The target is the bacterial histidine biosynthesis bifunctional protein HisIE, or a portion of it: MPTIVIDDRTKQVLMMAYVNEESFNLSLKTRQTWFWSRSRKELWHKGATSGNTQQIVSIDIDCDEDTLLMKVIPAGPACHTGHTSCFYRTILPVANEEE

The starting binder is an antibody Fv: VH: EVKLEESGGGLVQPGGSMKLSCAASGFYFGLVIMDWVRQSPEKGLEWVAEIRSKKFSGAIHYAESVKGRFTVSRDDSKSSVYLQMNSLRAEDTGIYYCSGVLLEYWGQGTLVTVSA VL: QVVLTQSPGIMSASPGEKVTITCSASSSLSSIYWFQQKPGTSPKLWIYSTSNLMSGVPARFRGSGSGTSYSLTISRMEAEDAATYYCQQYNSFPLTFGGGTKLEIK

Computed backbone of the complex, before any changes:
Amino acid sequence: MPTIVIDDRTKQVLMMAYVNEESFNLSLKTRQTWFWSRSRKELWHKGATSGNTQQIVSIDIDCDEDTLLMKVIPAGPACHTGHTSCFYRTILPVANEEE
Amino acid sequence: EVKLEESGGGLVQPGGSMKLSCAASGFYFGLVIMDWVRQSPEKGLEWVAEIRSKKFSGAIHYAESVKGRFTVSRDDSKSSVYLQMNSLRAEDTGIYYCSGVLLEYWGQGTLVTVSA
Amino acid sequence: QVVLTQSPGIMSASPGEKVTITCSASSSLSSIYWFQQKPGTSPKLWIYSTSNLMSGVPARFRGSGSGTSYSLTISRMEAEDAATYYCQQYNSFPLTFGGGTKLEIK
Repeated sequence: MPTIVIDDRTKQVLMMAYVNEESFNLSLKTRQTWFWSRSRKELWHKGATSGNTQQIVSIDIDCDEDTLLMKVIPAGPACHTGHTSCFYRTILPVANEEE
Repeated sequence: EVKLEESGGGLVQPGGSMKLSCAASGFYFGLVIMDWVRQSPEKGLEWVAEIRSKKFSGAIHYAESVKGRFTVSRDDSKSSVYLQMNSLRAEDTGIYYCSGVLLEYWGQGTLVTVSA
Repeated sequence: QVVLTQSPGIMSASPGEKVTITCSASSSLSSIYWFQQKPGTSPKLWIYSTSNLMSGVPARFRGSGSGTSYSLTISRMEAEDAATYYCQQYNSFPLTFGGGTKLEIK
């Protein structure tokens, strides 16, 4: 199940990942985000090694009941590159560009 | 506000049957894991059954002491979970709690007494 | 199944005393949960994932431990802390609770 993670305070979209039943249950048990890596076929505790964990404030489901929204308080950058958000590369910039 | 309200408890003879209900409100029920937990002076808190969300596996688990006799079910359209108890025994006596979201929310409990 | 053994079964503490309740597991766990129950009420989740206090739980409570040994500590006993405390594991089915520790105020 796809899962969007936002910063509860800033409302910035931090990342997207996937949950399965086990990672969803671990997220509820720990109040920290746990995901399922489809490529590695394993559970993933976000920030377990780096310390950049994400404390869950709330979880919503979308209107089609197939996507989760997790509102979190991040302990640090969501991206392994050090960026606050994984969405840091721009393909189409805002129209009011500088010269 | 989250609310869980159990009903259906009472007095029943050994070998009898009883169906408990739990109505939930204050949250989106369809993703919620629901459990039944009972309590007696002799055994303390004893987990009975769990039913998981149909959005995932919909898996059902039972305590060994109730397998084959108890059936847990859910109706997501009514935000309700049920416990059908058959072949009741004296050791099934206790307060039965409905609990949700991995035992975070609890109802007030309903008393089941199995006595000749 | 994982057997949780709580110690002591019953204890009394005077106001201001440090209280420690232990929970021993028959096999290694990743975490433990603690519930508080007062007479005539349902259990309340008190501490989740070993050491995290639920909202509204006083800061004098502390959860700790790993593996097979876990504890709930109250730094200074207050009258409102008198209750029965249960540990609980969700590591594997069947879910199991400890036998409870009844904590009384002197």

The site centres on a target helix carrying Glu21, Phe24, Asn25, Leu28, Lys29 and Thr30. Arg31 follows in a loop, and Met1, Ile61 and Glu65 extend the surface. Binder residues take the prefix H: or L: for the heavy or light chain, target residues take none, and numbering is sequential along each chain. All structures and binding effects here come from computed models of the complex, not from measurements.

## Round 1: H:S57K + H:L102W + L:S49W

H:Ser57 hydrogen-bonds to Glu21, H:Leu102 rests against Asn25, Leu28 and Lys29, and L:Ser49 grazes Lys29 and Thr30. What happens when all three grow larger?

Predicted affinity decreases sharply, and the binder has no reliable placement. Crowding along the helix is plausible, but no single mutation can be blamed.

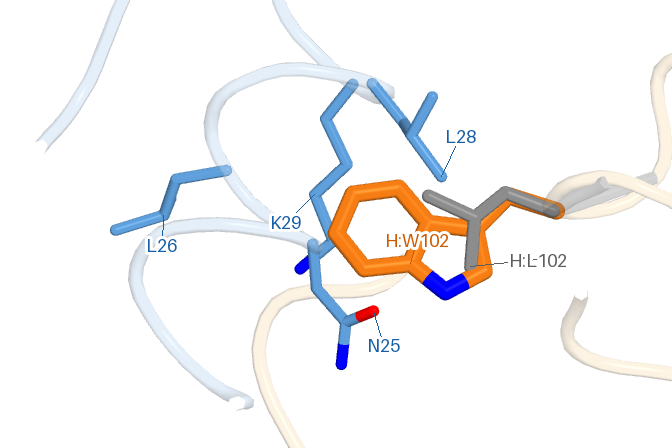
H:L102W is overlaid on the earlier pose, with the old side chain gray, the new one orange, and target residues including Asn25, Leu28 and Lys29 blue. The close-ups each come from a single predicted structure, whose polar contacts are dashed; the discussion ignores those that don't recur across predictions.

## Round 2: H:Y28F + H:K55N + L:Y48Q

H:Tyr28 touches Ile61 and hydrogen-bonds to Glu65, H:Lys55 forms a salt bridge with Glu65, and the framework residue L:Tyr48 lies against Thr30 and Arg31. How do smaller replacements fare?

They bring a large decrease in predicted affinity and an uncertain pose. Removing a hydroxyl and a charge beside Glu65 may contribute, as may losing the L:Tyr48 ring.

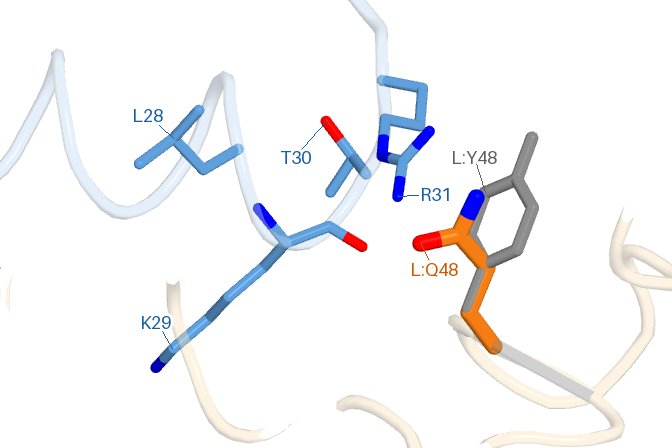
L:Y48Q is overlaid on the earlier pose beside Thr30 and Arg31.

## Round 3: L:Y48G

What if only L:Tyr48, the neighbour of Thr30 and Arg31, changes, this time to glycine?

Predicted affinity decreases steeply, and no dependable pose emerges. Glycine has no side chain to offer, so the result suggests that the ring's packing matters.

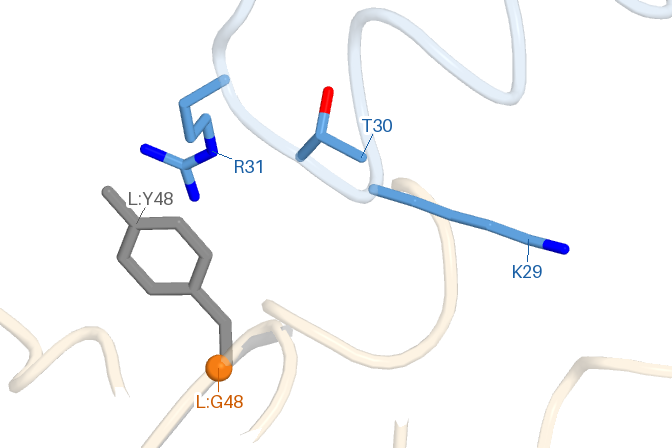
L:Y48G is shown on the earlier pose with Lys29, Thr30 and Arg31.

## Round 4: H:I33L + H:F56L + H:S57A

H:Ile33 just reaches Asn25, H:Phe56 covers Met1, Asn20, Glu21 and Phe24, and H:Ser57 bonds to Glu21 through backbone and side chain. What do two leucines and an alanine do here?

Predicted affinity decreases. H:Leu33 settles against Asn25, but H:Leu56 misses Asn20 and H:Ala57 releases Glu21. Among other shifts, H:Lys55 loses its salt bridge. The lost polar contacts probably outweigh the gains.

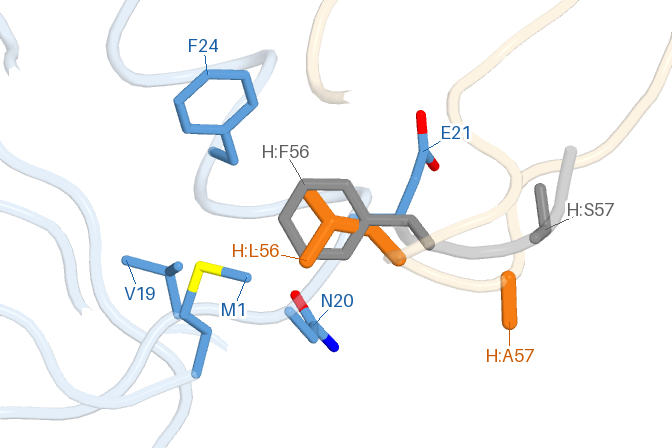
H:F56L + H:S57A appear with Met1, Asn20, Glu21 and Phe24.

## Round 5: L:Y90D

L:Tyr90 leans on Lys29 and hydrogen-bonds to it through its own backbone. How does a negative charge compare?

Predicted affinity is about the same, so the starting design remains the running best. L:Asp90 forms a salt bridge with Lys29, while the backbone bond disappears and L:Tyr48 leaves Thr30. The trade appears even.

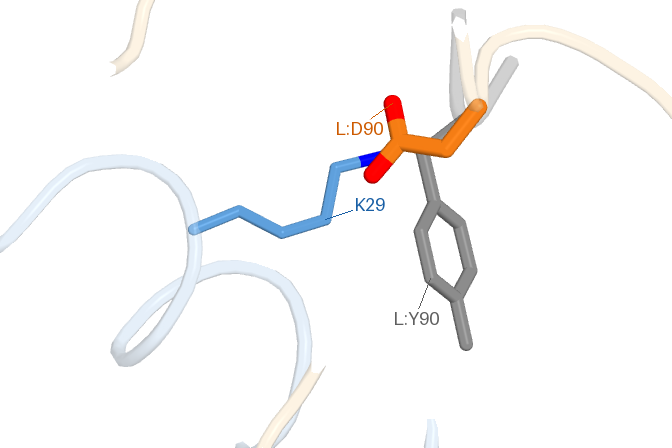
L:Y90D is shown beside Lys29.

## Round 6: H:G58S

H:Gly58 makes only glancing contact with Glu21. Does adding a small side chain matter?

Predicted affinity decreases greatly, leaving the pose unresolved. The contacts do not explain this, though the loop may need a backbone shape that glycine adopts most easily.

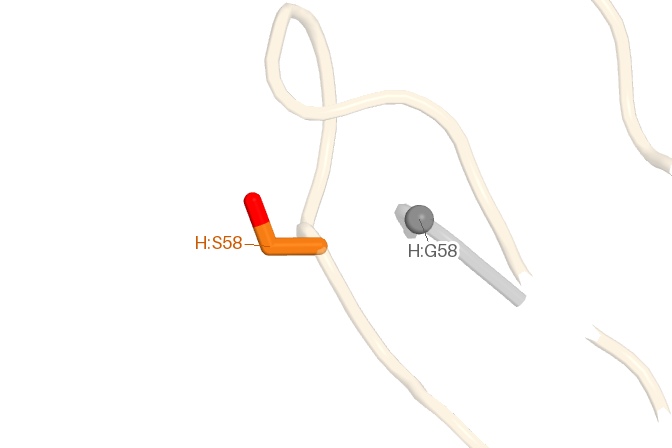
H:G58S is shown with no target residue close enough to draw.

## Round 7: H:F56H + H:G58K + H:E104Y

H:Phe56 sits on the patch around Phe24, H:Gly58 is near Glu21, and H:Glu104 pairs with Arg31. What follows from replacing all three?

The result is a steep decrease in predicted affinity, with no trustworthy pose. Tyrosine cannot keep the Arg31 salt bridge, although losing the glycine might be damaging enough by itself.

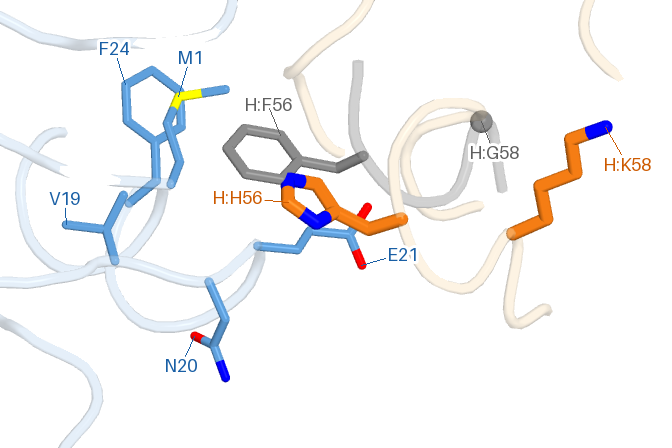
H:F56H + H:G58K appear near Met1, Asn20, Glu21 and Phe24.

## Round 8: H:Y28L + H:F56I + L:S49L

H:Tyr28 meets Ile61 and Glu65, H:Phe56 meets the Phe24 patch, and L:Ser49 skims Lys29 and Thr30. How do branched hydrophobic side chains fare instead?

Predicted affinity decreases markedly, and the binder's position becomes unclear. These shapes may substitute poorly for flat rings, but their effects cannot be separated.

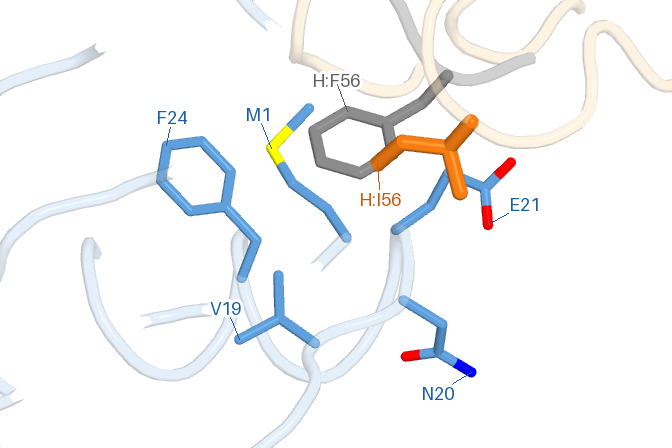
H:F56I is shown with Met1, Asn20, Glu21 and Phe24.

## Round 9: H:Y28I

What if H:Tyr28 alone, which contacts Ile61 and Glu65, becomes isoleucine?

A large decrease in predicted affinity follows, without a settled pose. Isoleucine is shorter and its side chain cannot hydrogen-bond to Glu65, so hydrophobicity alone seems insufficient.

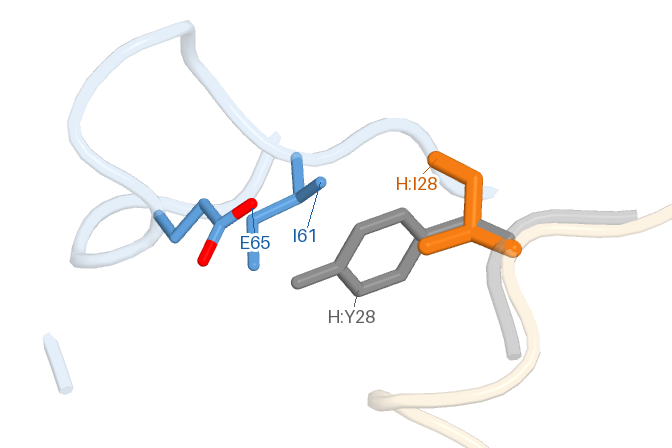
H:Y28I is overlaid on the earlier pose beside Ile61 and Glu65.

## Round 10: H:F56I + H:V101I + H:E104L

H:Phe56 covers the Phe24 patch, H:Val101 touches Leu28, and H:Glu104 pairs with Arg31. What does an all-aliphatic trio do?

Predicted affinity decreases heavily, and the model cannot place the binder reliably. The missing ring, the missing charge or extra bulk at Leu28 could each contribute.

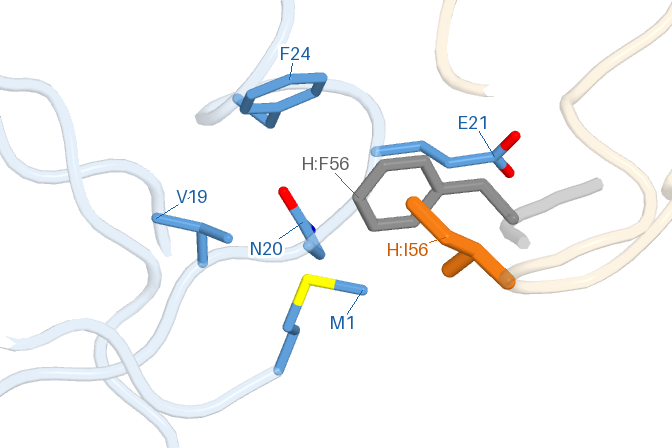
H:F56I appears beside Met1, Asn20, Glu21 and Phe24.

## Round 11: H:K55R + L:S31D + L:M54N

H:Lys55 engages both the charge and the backbone of Glu65, L:Ser31 has no steady target contact, and L:Met54 brushes Arg31. What comes of changing them together?

Predicted affinity increases, and this becomes the running best. H:Arg55 lies against Met1 instead of Glu65, L:Asp31 has no steady partner, and L:Asn54 only brushes Arg31. These contacts do not explain the gain, and no one mutation can take the credit.

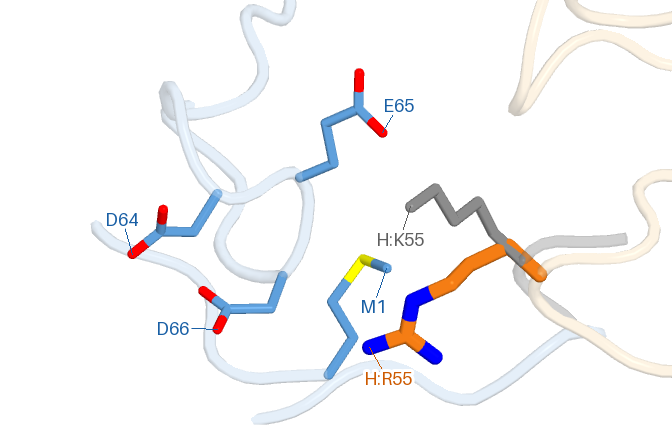
H:K55R is shown with Met1, Asp64, Glu65 and Asp66.

## Round 12: H:Y28N + H:F56Y + L:Y90W

H:Tyr28 contacts Ile61 and Glu65, H:Phe56 the Phe24 patch, and L:Tyr90 the target's Lys29. What if one aromatic goes and the other two grow?

Against the new running best, predicted affinity decreases sharply and the pose is uncertain. Losing H:Tyr28 is a likely contributor, given round 9, but the larger aromatics may also fit poorly.

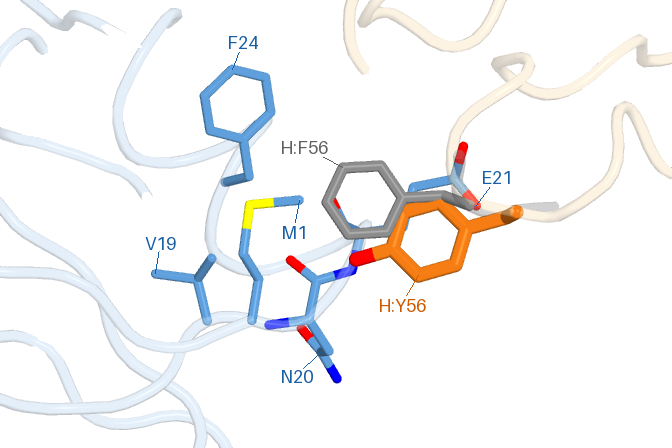
H:F56Y appears with Met1, Asn20, Glu21 and Phe24.

## Round 13: H:L102Q

In the running best, H:Leu102 rests on Leu28 and Lys29. How does polar glutamine compare?

Predicted affinity increases, and the mutation is carried forward. H:Gln102 hydrogen-bonds to the Asn25 backbone and lies against Asn25 and Lys29, while H:Ile33 also closes on Asn25. This new anchor seems to outweigh the lost contact with Leu28, the H:Phe56 contact with Met1, and the hydrogen bonds from L:Tyr33 and L:Tyr90 to Lys29.

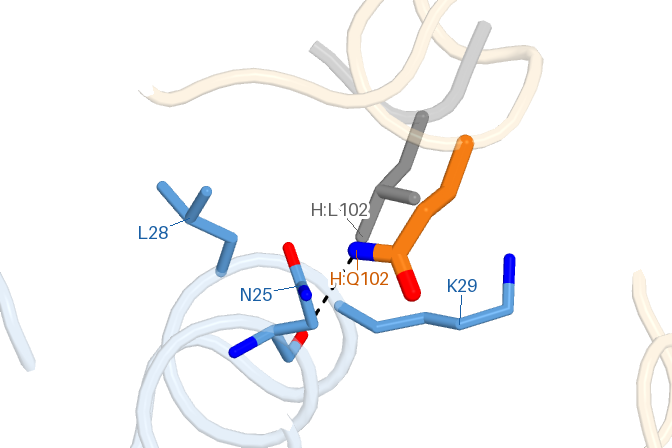
H:L102Q is shown with Asn25, Leu28 and Lys29.

## Round 14: L:Y48W

L:Tyr48 now rests on Arg31 alone. What does a larger ring do?

Predicted affinity decreases. L:Trp48 spreads across Lys29, Thr30 and Arg31, but H:Gln102 loses its contact with Lys29. The extra bulk may disturb that neighbour, and with glycine also faring poorly, tyrosine looks well sized.

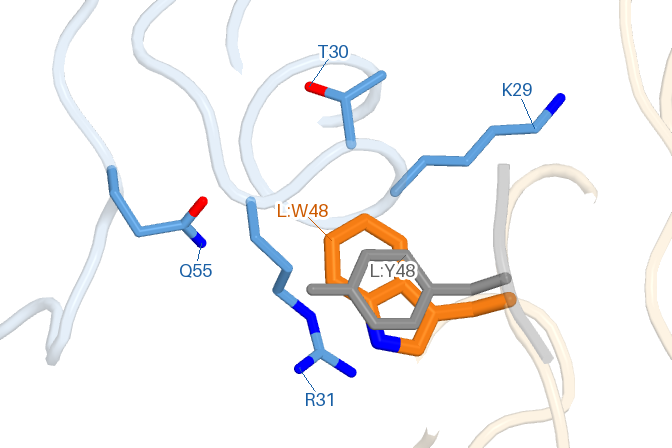
L:Y48W appears with Lys29, Thr30, Arg31 and Gln55.

## Round 15: L:N52K

L:Asn52 has no lasting contact with the target. Does a long, positive lysine change anything?

Predicted affinity is essentially unchanged, and the running best stays. L:Lys52 only grazes Gln32, probably too lightly to matter.

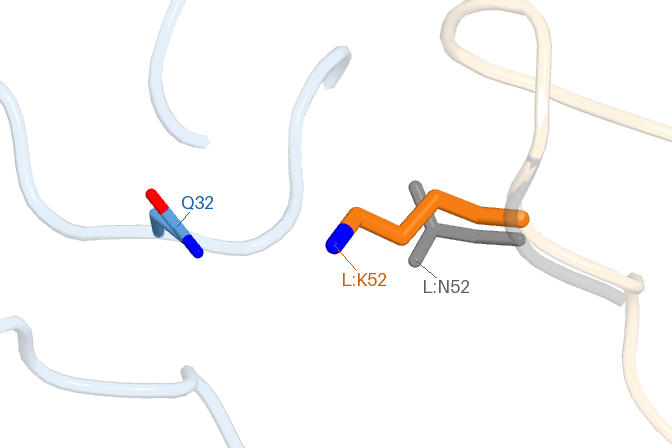
L:N52K is shown near Gln32.

## Round 16: H:R55V + L:Y33E + L:S49D

H:Arg55 now hydrogen-bonds to the Glu65 backbone, L:Tyr33 lies against Lys29, and L:Ser49 bonds to the Lys29 backbone. How do a valine and two acids fare?

Predicted affinity decreases greatly. L:Glu33 gains a salt bridge to Lys29, but both backbone bonds vanish and L:Tyr90 leaves Lys29. H:Val55 and L:Asp49 merely skim Met1 and Thr30, respectively. The new charge pair apparently cannot repay those losses.

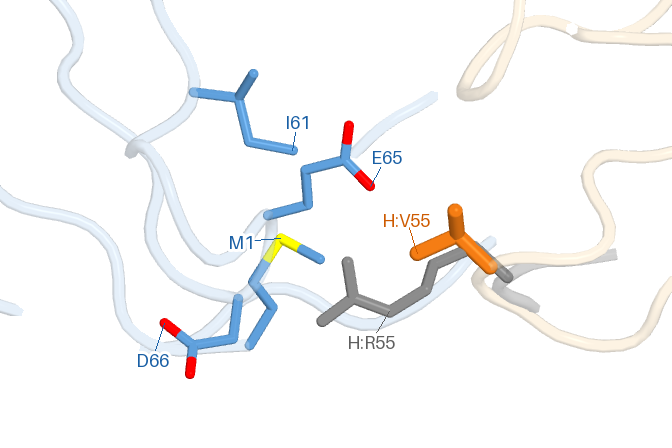
H:R55V appears with Met1, Ile61, Glu65 and Asp66.

## What the predictions favor

The best design is that of round 13, carrying H:K55R + H:L102Q + L:S31D + L:M54N. Its modelled interface is confident, and its predicted affinity is far above that of the start.

Its sequence is: VH: EVKLEESGGGLVQPGGSMKLSCAASGFYFGLVIMDWVRQSPEKGLEWVAEIRSKRFSGAIHYAESVKGRFTVSRDDSKSSVYLQMNSLRAEDTGIYYCSGVQLEYWGQGTLVTVSA VL: QVVLTQSPGIMSASPGEKVTITCSASSSLSDIYWFQQKPGTSPKLWIYSTSNLNSGVPARFRGSGSGTSYSLTISRMEAEDAATYYCQQYNSFPLTFGGGTKLEIK

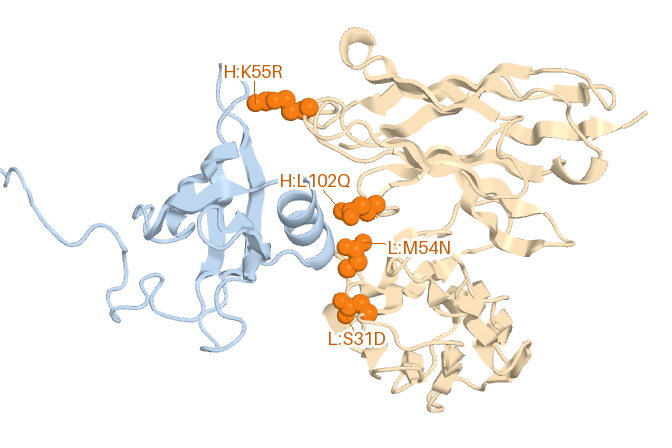
The whole final complex shows the target in pale blue, the binder in pale orange, and side chains that differ from the start as orange spheres.

The predictions favor aromatic rings around the site. Single mutations support tyrosine at H:28, against Ile61 and Glu65, and at L:48, against Arg31. H:Phe56 also looks worth keeping beside Phe24, though it changes only alongside other residues. H:Leu31 and H:Val101 add hydrophobic contact with Phe24 and Leu28, respectively.

Polar partners complete the modelled interface. Glutamine at H:102, which reaches the Asn25 backbone, is favored over leucine. H:Arg52 and H:Ser57 hold Glu21, H:Glu104 and L:Asn54 hold Arg31, and H:Arg55 and L:Ser49 bond to the backbones of Glu65 and Lys29.

The predictions argue against replacing H:Gly58, trading the key rings for aliphatic side chains, or enlarging L:Tyr48. Acids facing Lys29 bring no predicted gain in the variants tried, so L:Tyr33 and L:Tyr90 remain reasonable partners there: a new salt bridge has to be weighed against the contacts it displaces.